The site examined on 7,8-dihydroneopterin aldolase from Actinomycetota mixes nonpolar and charged side chains across strands, helices and loops. A binder at such a surface has to cover the greasy patches while finding partners for any polar groups it takes out of water.

Target sequence: MEIRVEGLEIYAHHGATAEERATGGRYVLDVVLFVSACRAGETDALADTIDYGAVVGRVVEVVRGDSYRLLERLATVVAEDLLARFPVDRVWVRVAKPQPPLDAVVAAAAVTVELTRPLT

Starting design, a 68-residue minibinder: SSEEKLEKLEELIEERAKRVKKEFGDDATIEVEFSDDNTVTITVTMNDDDGDEVIKLKIYYEFYLKDD

The predicted pose of the binder on its target:
């Protein structure tokens, strides 16, 4: 079972420099939460507890709560929060940066992290 | 040129891998894998005191190659 949040635009303040963080930008996030068949089969109540709006709310709160210098750190913090807060065993998070530096020859456009809780 | 863009891409990837190693410290195992021209995977594996795997993180990068 999967919960998908795609194309989520959040205005937030991240980046390597103080100027970039002060300016802010529109970040696009895609998030996928995976529920293992084992956990879903244990109780029917667990299968129905993950709400799309709750997932969106947590993502927005985390992305706008603190400021991070690295996209990979931002994506990881989002993934860690979702893994801790929802009954899921794998989280996939893609963060796309709104604008590359004007003078860069090569720039990171997006970072995707996949965080998996080991089997117990 | 295409060669210049590839050199810059390699430099950026090396810098990112170095930063990931610094972020997660010496206790983490870091593996870097090139999947294709625009995809780089960094796998971070962390273990507890018993040697059990606690977390596995995969990081994928997408890059712009800006024209002149």
């Amino acid at each position: 079972m999967e919960i998908r949040v795609e194309g989520l635009e959040i205005y937030a303040h991240h980046g390597a420099t103080a100027e970039e963080r002060a300016t802010g930008g529109r970040y696009v996030l895609d998030v996928v939460l995976f529920v293992s068949a084992c956990r879903a089969g244990e109780t029917d109540a667990l299968a129905d507890t993950i709400d799309y709006g709750a997932v969106v709310g947590r993502v927005v709160e985390v992305v706008r709560g603190d400021s991070y210098r690295l996209l990979e750190r931002l994506a990881t913090v989002v993934a860690e929060d979702l893994l801790a807060r929802f009954p899921v065993d794998r989280v996939w998070v893609r963060v796309a940066k709104p604008q590359p530096p004007l003078d860069a020859v090569v720039a990171a456009a997006a970072v995707t992290v996949e965080l998996t809780r080991p089997l117990t | 040129s295409s060669e210049e863009k590839l050199e810059k891409l390699e430099e950026l990837i090396e810098e990112r891998a170095k930063r990931v190693k610094k972020e997660f410290g010496d206790d983490a195992t870091i593996e870097v894998e090139f999947s294709d021209d625009n995809t780089v995977t960094i796998t971070v594996t962390m273990n507890d005191d018993d040697g059990d795997e606690v977390i596995k993180l995969k990081i994928y990068y997408e890059f712009y190659l800006k024209d002149d």

Every structure and effect reported here came from computational prediction, and none was measured. All substitutions were in the binder, and each trial was built on the running best. The starting design had no reliable placement on the target.

## Trial 1

The substitutions were R to E at position 16 in the binder's first helix, and E to D at 53 and L to S at 57 in its third strand. No contacts could be assigned to the old residues. The set appeared to have no real effect on predicted binding. Placement remained uncertain, and the starting design was retained.

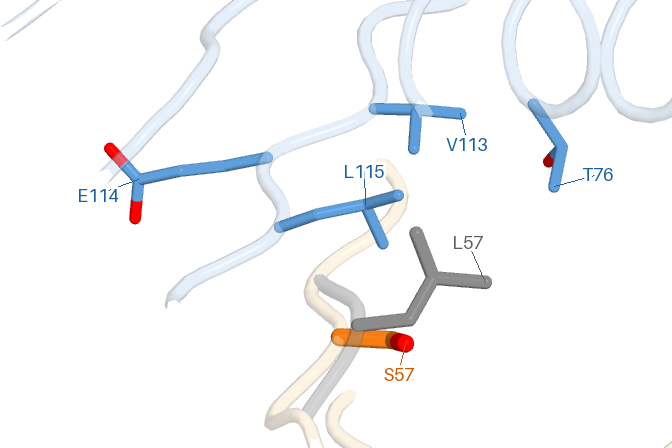
L to S at position 57 near target T76, V113, E114 and L115, with the old side chain gray, the new one orange and target residues blue. The close-ups each come from a single predicted structure, whose polar contacts are dashed; the description keeps to bonds found in a majority of the models.

## Trial 2

L to M at position 65, in the third strand, came with K to H at 66, in the following loop. Neither old residue had assignable contacts. With this pair, predicted affinity rose, and the variant became the running best. The binder now had a defined position, but H66 only grazed target D103 and A104 and M65 made no consistent contact, leaving the gain largely unexplained.

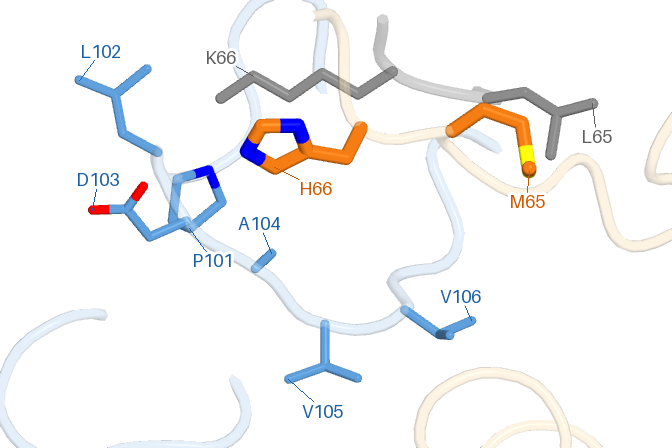
K to H at position 66 and L to M at 65, beside target residues P101 to V106.

## Trial 3

The substitutions were F to Y at position 24 in the first helix, F to L at 34 in the first strand and M to Q at 46 in the second. None of the old residues touched the target consistently. Versus the running best, the variant was predicted to bind about equally well, and it was set aside. Y24 brushed target T76 and E80, while binder K8 and R19 reached target V106 and L70 respectively, without evident benefit.

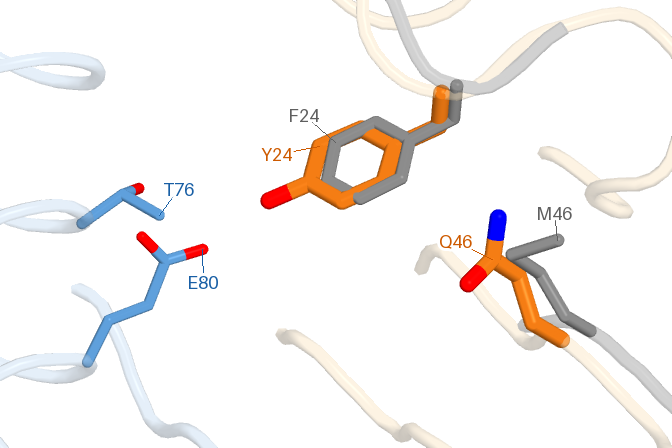
F to Y at position 24 and M to Q at 46, with target T76 and E80 and the old binder overlaid on the new pose.

## Trial 4

This trial combined R to G at position 16, E to F at 23 and Y to Q at 60. Helix residue R16 had rested against target L70 and formed a salt bridge with E72, while E23 sat near the like-charged target E80. Strand residue Y60 had lain against target T112, sharing a backbone hydrogen bond. The variant seemed, in the model, to bind less strongly than the running best and was dropped. Its placement became uncertain, perhaps because glycine removed the salt bridge and destabilized the helix.

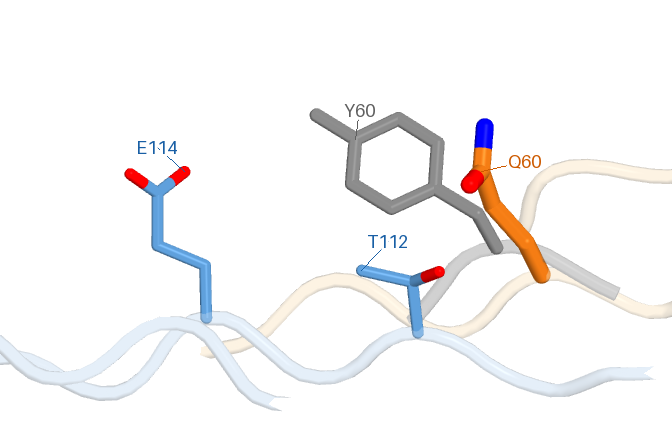
Y to Q at position 60 near target T112 and E114, with the variant overlaid on the earlier pose.

## Trial 5

D to N at position 48, in the second strand, accompanied K to V at 56, in the third. D48 had no lasting contact, and K56 skimmed target E114, L115, T116 and P118. Given these substitutions, predicted binding rose, and both were carried forward. V56 formed a backbone hydrogen bond with target T116, while N48 stayed out of contact. Valine favors strand geometry and may have extended the pairing, though its effect was not isolated.

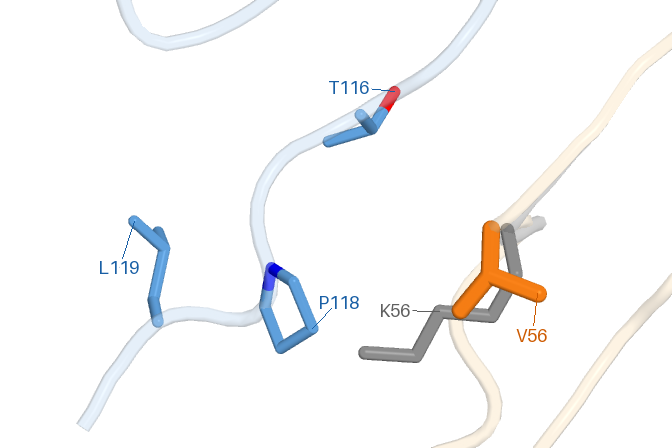
K to V at position 56 beside target T116, P118 and L119.

## Trial 6

The first helix received K to L at position 5 and R to I at 16. K5 had leaned on target V105, and R16 had contacted target L70 and salt-bridged E72. The pair appeared to impair predicted binding severely and was discarded. No dependable pose remained. Isoleucine could not replace the charge pairing, a plausible cause, although position 5 may have contributed.

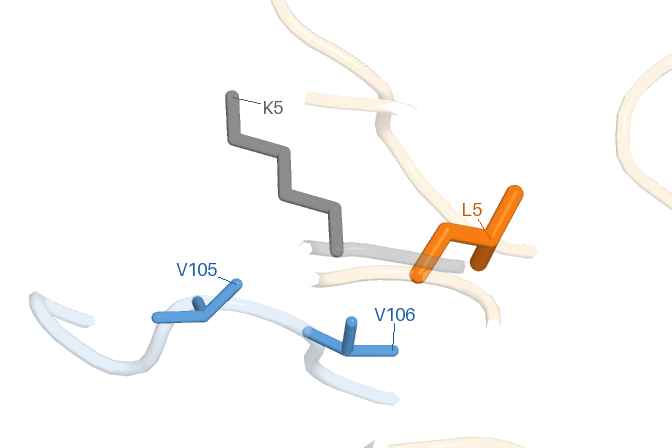
K to L at position 5 near target V105 and V106, with the variant overlaid on the earlier pose.

## Trial 7

The third strand received L to A at position 57, Y to R at 61 and Y to R at 64. L57 had touched target L115, Y61 had covered target V111 and hydrogen-bonded to E72, and Y64 had paired with the backbone of target A107. With these substitutions, computed affinity fell sharply, and they were not kept. The binder could no longer be placed, possibly because so much nonpolar surface was lost at once.

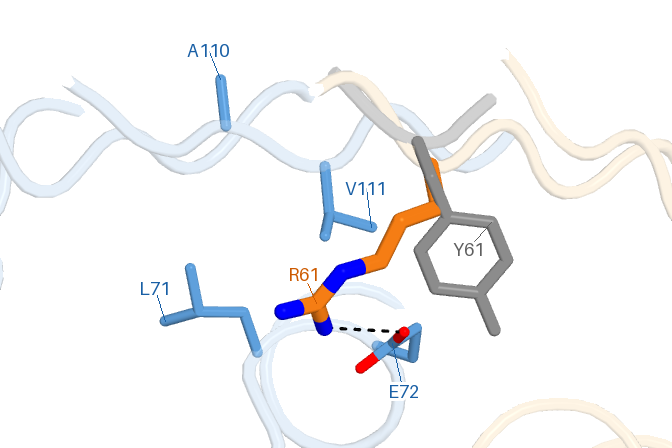
Y to R at position 61 among target L71, E72, A110 and V111.

## Trial 8

R to N at position 16 came with E to W at 62. R16 had engaged target L70 and E72. E62, in the third strand, had salt-bridged target R94, rested on A110 and hydrogen-bonded to the backbone of A109 and A110. Versus the running best, the variant was predicted to bind far worse and was dropped. It had no settled pose, and the removal of two salt bridges was a likely reason.

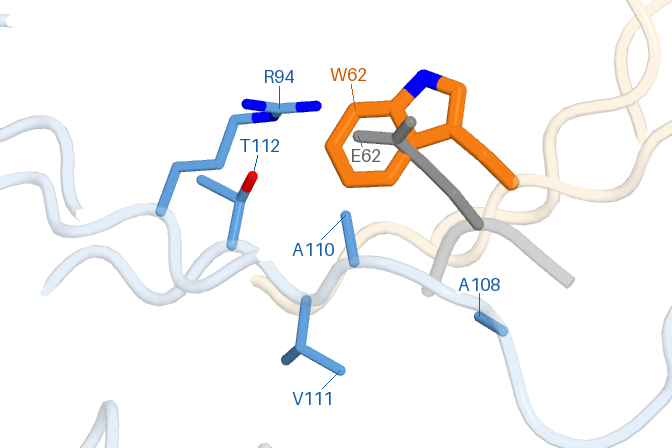
E to W at position 62 near target R94, A108, A110, V111 and T112.

## Trial 9

The substitutions were L to I at position 9, R to H at 19 and E to K at 62. In the helix, L9 had contacted target V106 and R19 had grazed target L70, while E62 paired with target R94. The modelled variant seemed to bind much less strongly than the running best and was set aside. Its pose was unresolved. Lysine may have been repelled by target R94, though the helix substitutions could also have mattered.

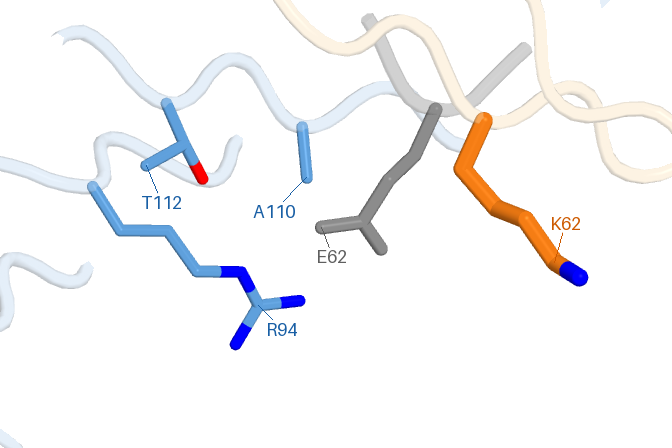
E to K at position 62 near target R94, A110 and T112.

## Trial 10

L to M at position 57 was paired with Y to F at 64. L57 had touched target L115, and Y64 had made a backbone hydrogen bond with target A107. Predicted binding rose, making this the running best. M57 reached both target V113 and L115, and F64 kept the backbone bond while meeting target P100, although binder K5 lost touch with target V105. Wider nonpolar contact from either substitution could explain the gain.

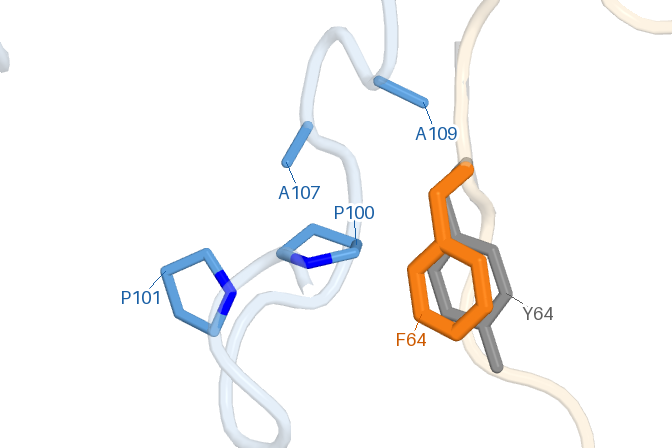
Y to F at position 64 beside target P100, P101, A107 and A109.

## Trial 11

The third strand received K to E at position 58 and F to L at 63. K58 had paired with the backbone of target E114, and F63 had spread over target V106, A107 and A108. The pair appeared to weaken predicted binding greatly and was discarded. No reliable placement survived. Glutamate may have repelled target E114, and leucine may have covered less than the ring did.

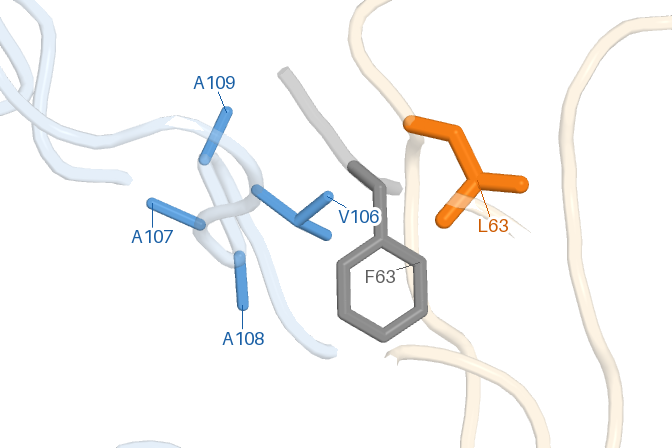
F to L at position 63 near target V106 to A109, with the variant overlaid on the earlier pose.

## Trial 12

M to N at position 57 came with M to Y at 65. M57 had lain against target V113 and L115, and M65 by now touched target V106. With this pair, predicted affinity fell steeply, and the running best stood. The pose became uncertain. Polar asparagine probably suited its greasy neighbors poorly, and tyrosine may have been too bulky.

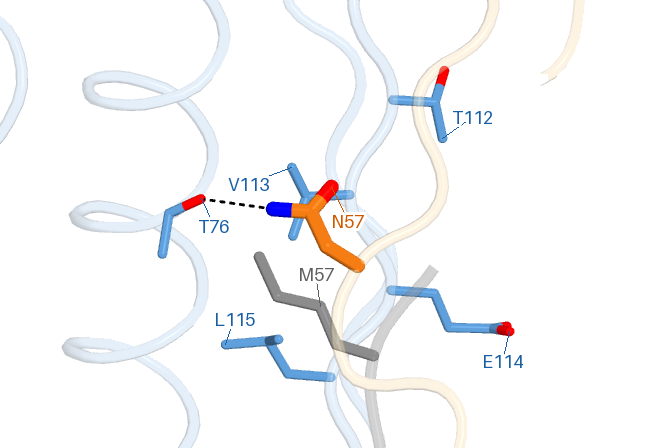
M to N at position 57 near target T76 and T112 to L115.

## Trial 13

D to T at position 49, in a loop, accompanied E to L at 62. D49 had only brushed target T120, whereas E62 held the salt bridge to target R94. Versus the running best, the variant was expected to bind far worse and was not kept. Like both earlier variants lacking E62, it had no dependable pose, suggesting that the negative charge mattered, though it was never changed alone.

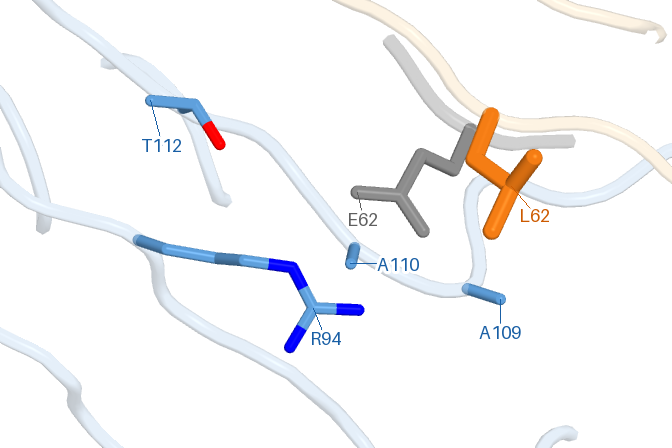
E to L at position 62 near target R94, A109, A110 and T112, with the variant overlaid on the earlier pose.

## Trial 14

The substitutions were K to R at position 58, Y to D at 61 and H to K at 66. K58 had paired with the backbone of target E114, and Y61 had engaged target E72 and V111. H66 had touched target L102 and V105, hydrogen-bonding to both backbones. The variant seemed, by prediction, to bind far less strongly and was dropped. It could not be placed reliably. Aspartate beside target E72 was a likely liability, as was losing the histidine's contacts.

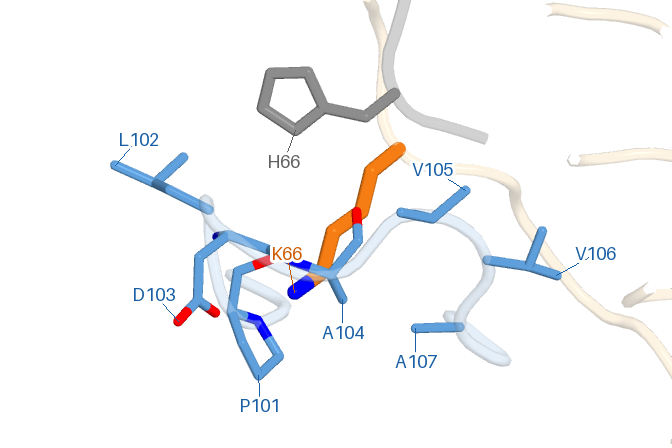
H to K at position 66 near target P101 to A107, with the variant overlaid on the earlier pose.

## Trial 15

This trial combined L to I at position 12, K to R at 58 and F to V at 64. Helix residue L12 had no consistent contact, K58 had paired with the backbone of target E114, and F64 had touched target P100 and bonded to the backbone of A107. Predicted binding rose, and all three were carried forward.

I12 and binder K8 now met target V106, R58 added a salt bridge to target E114, and V64 added contact with target A107 while keeping its predecessor's interactions. Any of these could have helped. The result also suggested that R58 had not driven the loss in trial 14.

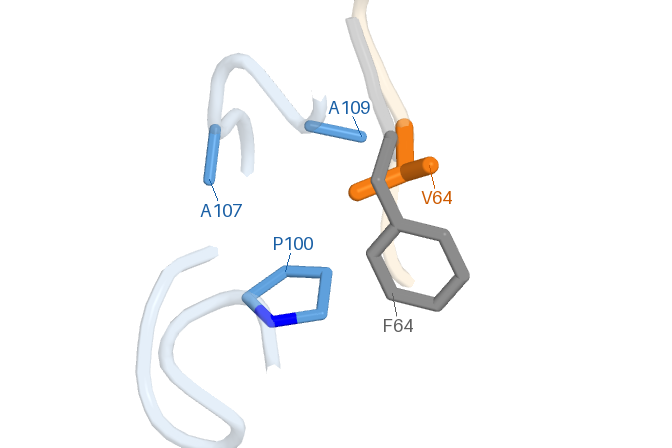
F to V at position 64 beside target P100, A107 and A109.

## Trial 16

I to S at position 59 came with Y to K at 61. I59 had rested on target V113, and Y61 had contacted target V111 and hydrogen-bonded to E72. The pair appeared to impair predicted binding heavily and was discarded. Placement was again uncertain. Every variant replacing Y61 with a charge, of either sign, had fared badly, hinting that the ring mattered, though serine also removed nonpolar bulk here.

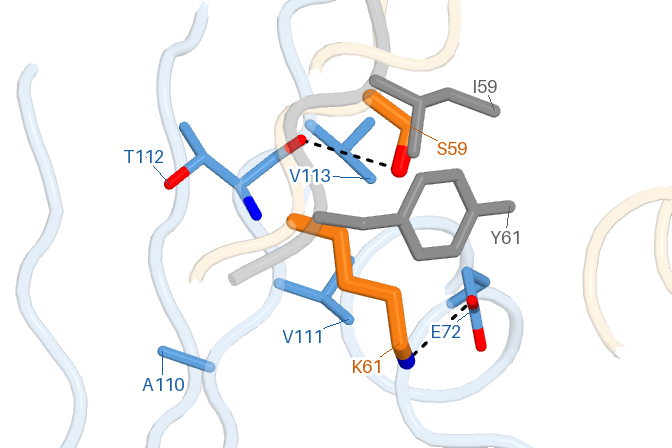
Y to K at position 61 and I to S at 59, near target E72 and A110 to V113.

## Trial 17

The substitutions were E to K at position 23, Y to H at 60 and H to N at 66. E23 had no steady partner, while Y60 and H66 had lain against target T112 and V105 respectively, each with a backbone hydrogen bond. With this set, predicted affinity rose, and it became the running best.

K23 formed a salt bridge with target E80. H60 kept only the backbone bond, and N66 kept the contacts with target V105 while adding a hydrogen bond to the backbone of A104. The new charge pair and hydrogen bond were plausible contributors, neither tested alone.

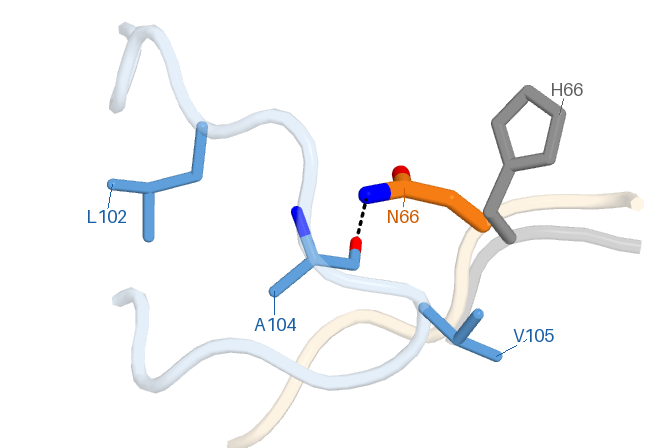
H to N at position 66 beside target L102, A104 and V105.

## What the predictions favored

The best design combined the substitutions of trials 2, 5, 10, 15 and 17. It was predicted to bind far better than the start, with a confidently modelled interface.

Final sequence: SSEEKLEKLEEIIEERAKRVKKKFGDDATIEVEFSDDNTVTITVTMNNDDGDEVIVMRIHYEFVMNDD

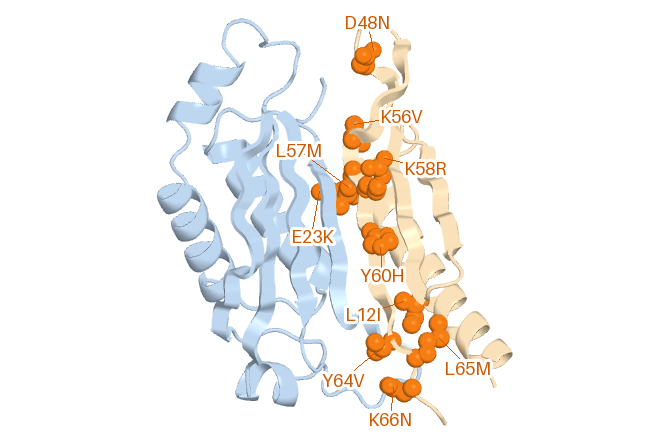
The final complex, with the target pale blue, the binder pale orange and side chains that differ from the start as orange spheres.

The predictions favored a binder strand running along the target's backbone from T116 to V105, hydrogen-bonded through binder positions 55, 56, 58, 60, 62 and 64 and loop position 66. Nonpolar side chains lined it: M57 against target L115, I59 against V113, Y61 against V111 with a hydrogen bond to E72, and F63 over V106 to A108. Position 64 accepted a ring or valine. The binder's helix also covered target V105 and V106 through K5, K8, L9 and I12.

Complementary charges completed the interface, with binder R16 opposite target E72, K23 opposite E80, R58 opposite E114 and E62 opposite R94. The predictions argued against giving up R16 or E62, putting small or polar residues at 57 or 59, placing a charge at 61, introducing an acid at 58 or shrinking F63. Because substitutions always came in groups, each of these preferences remained an inference.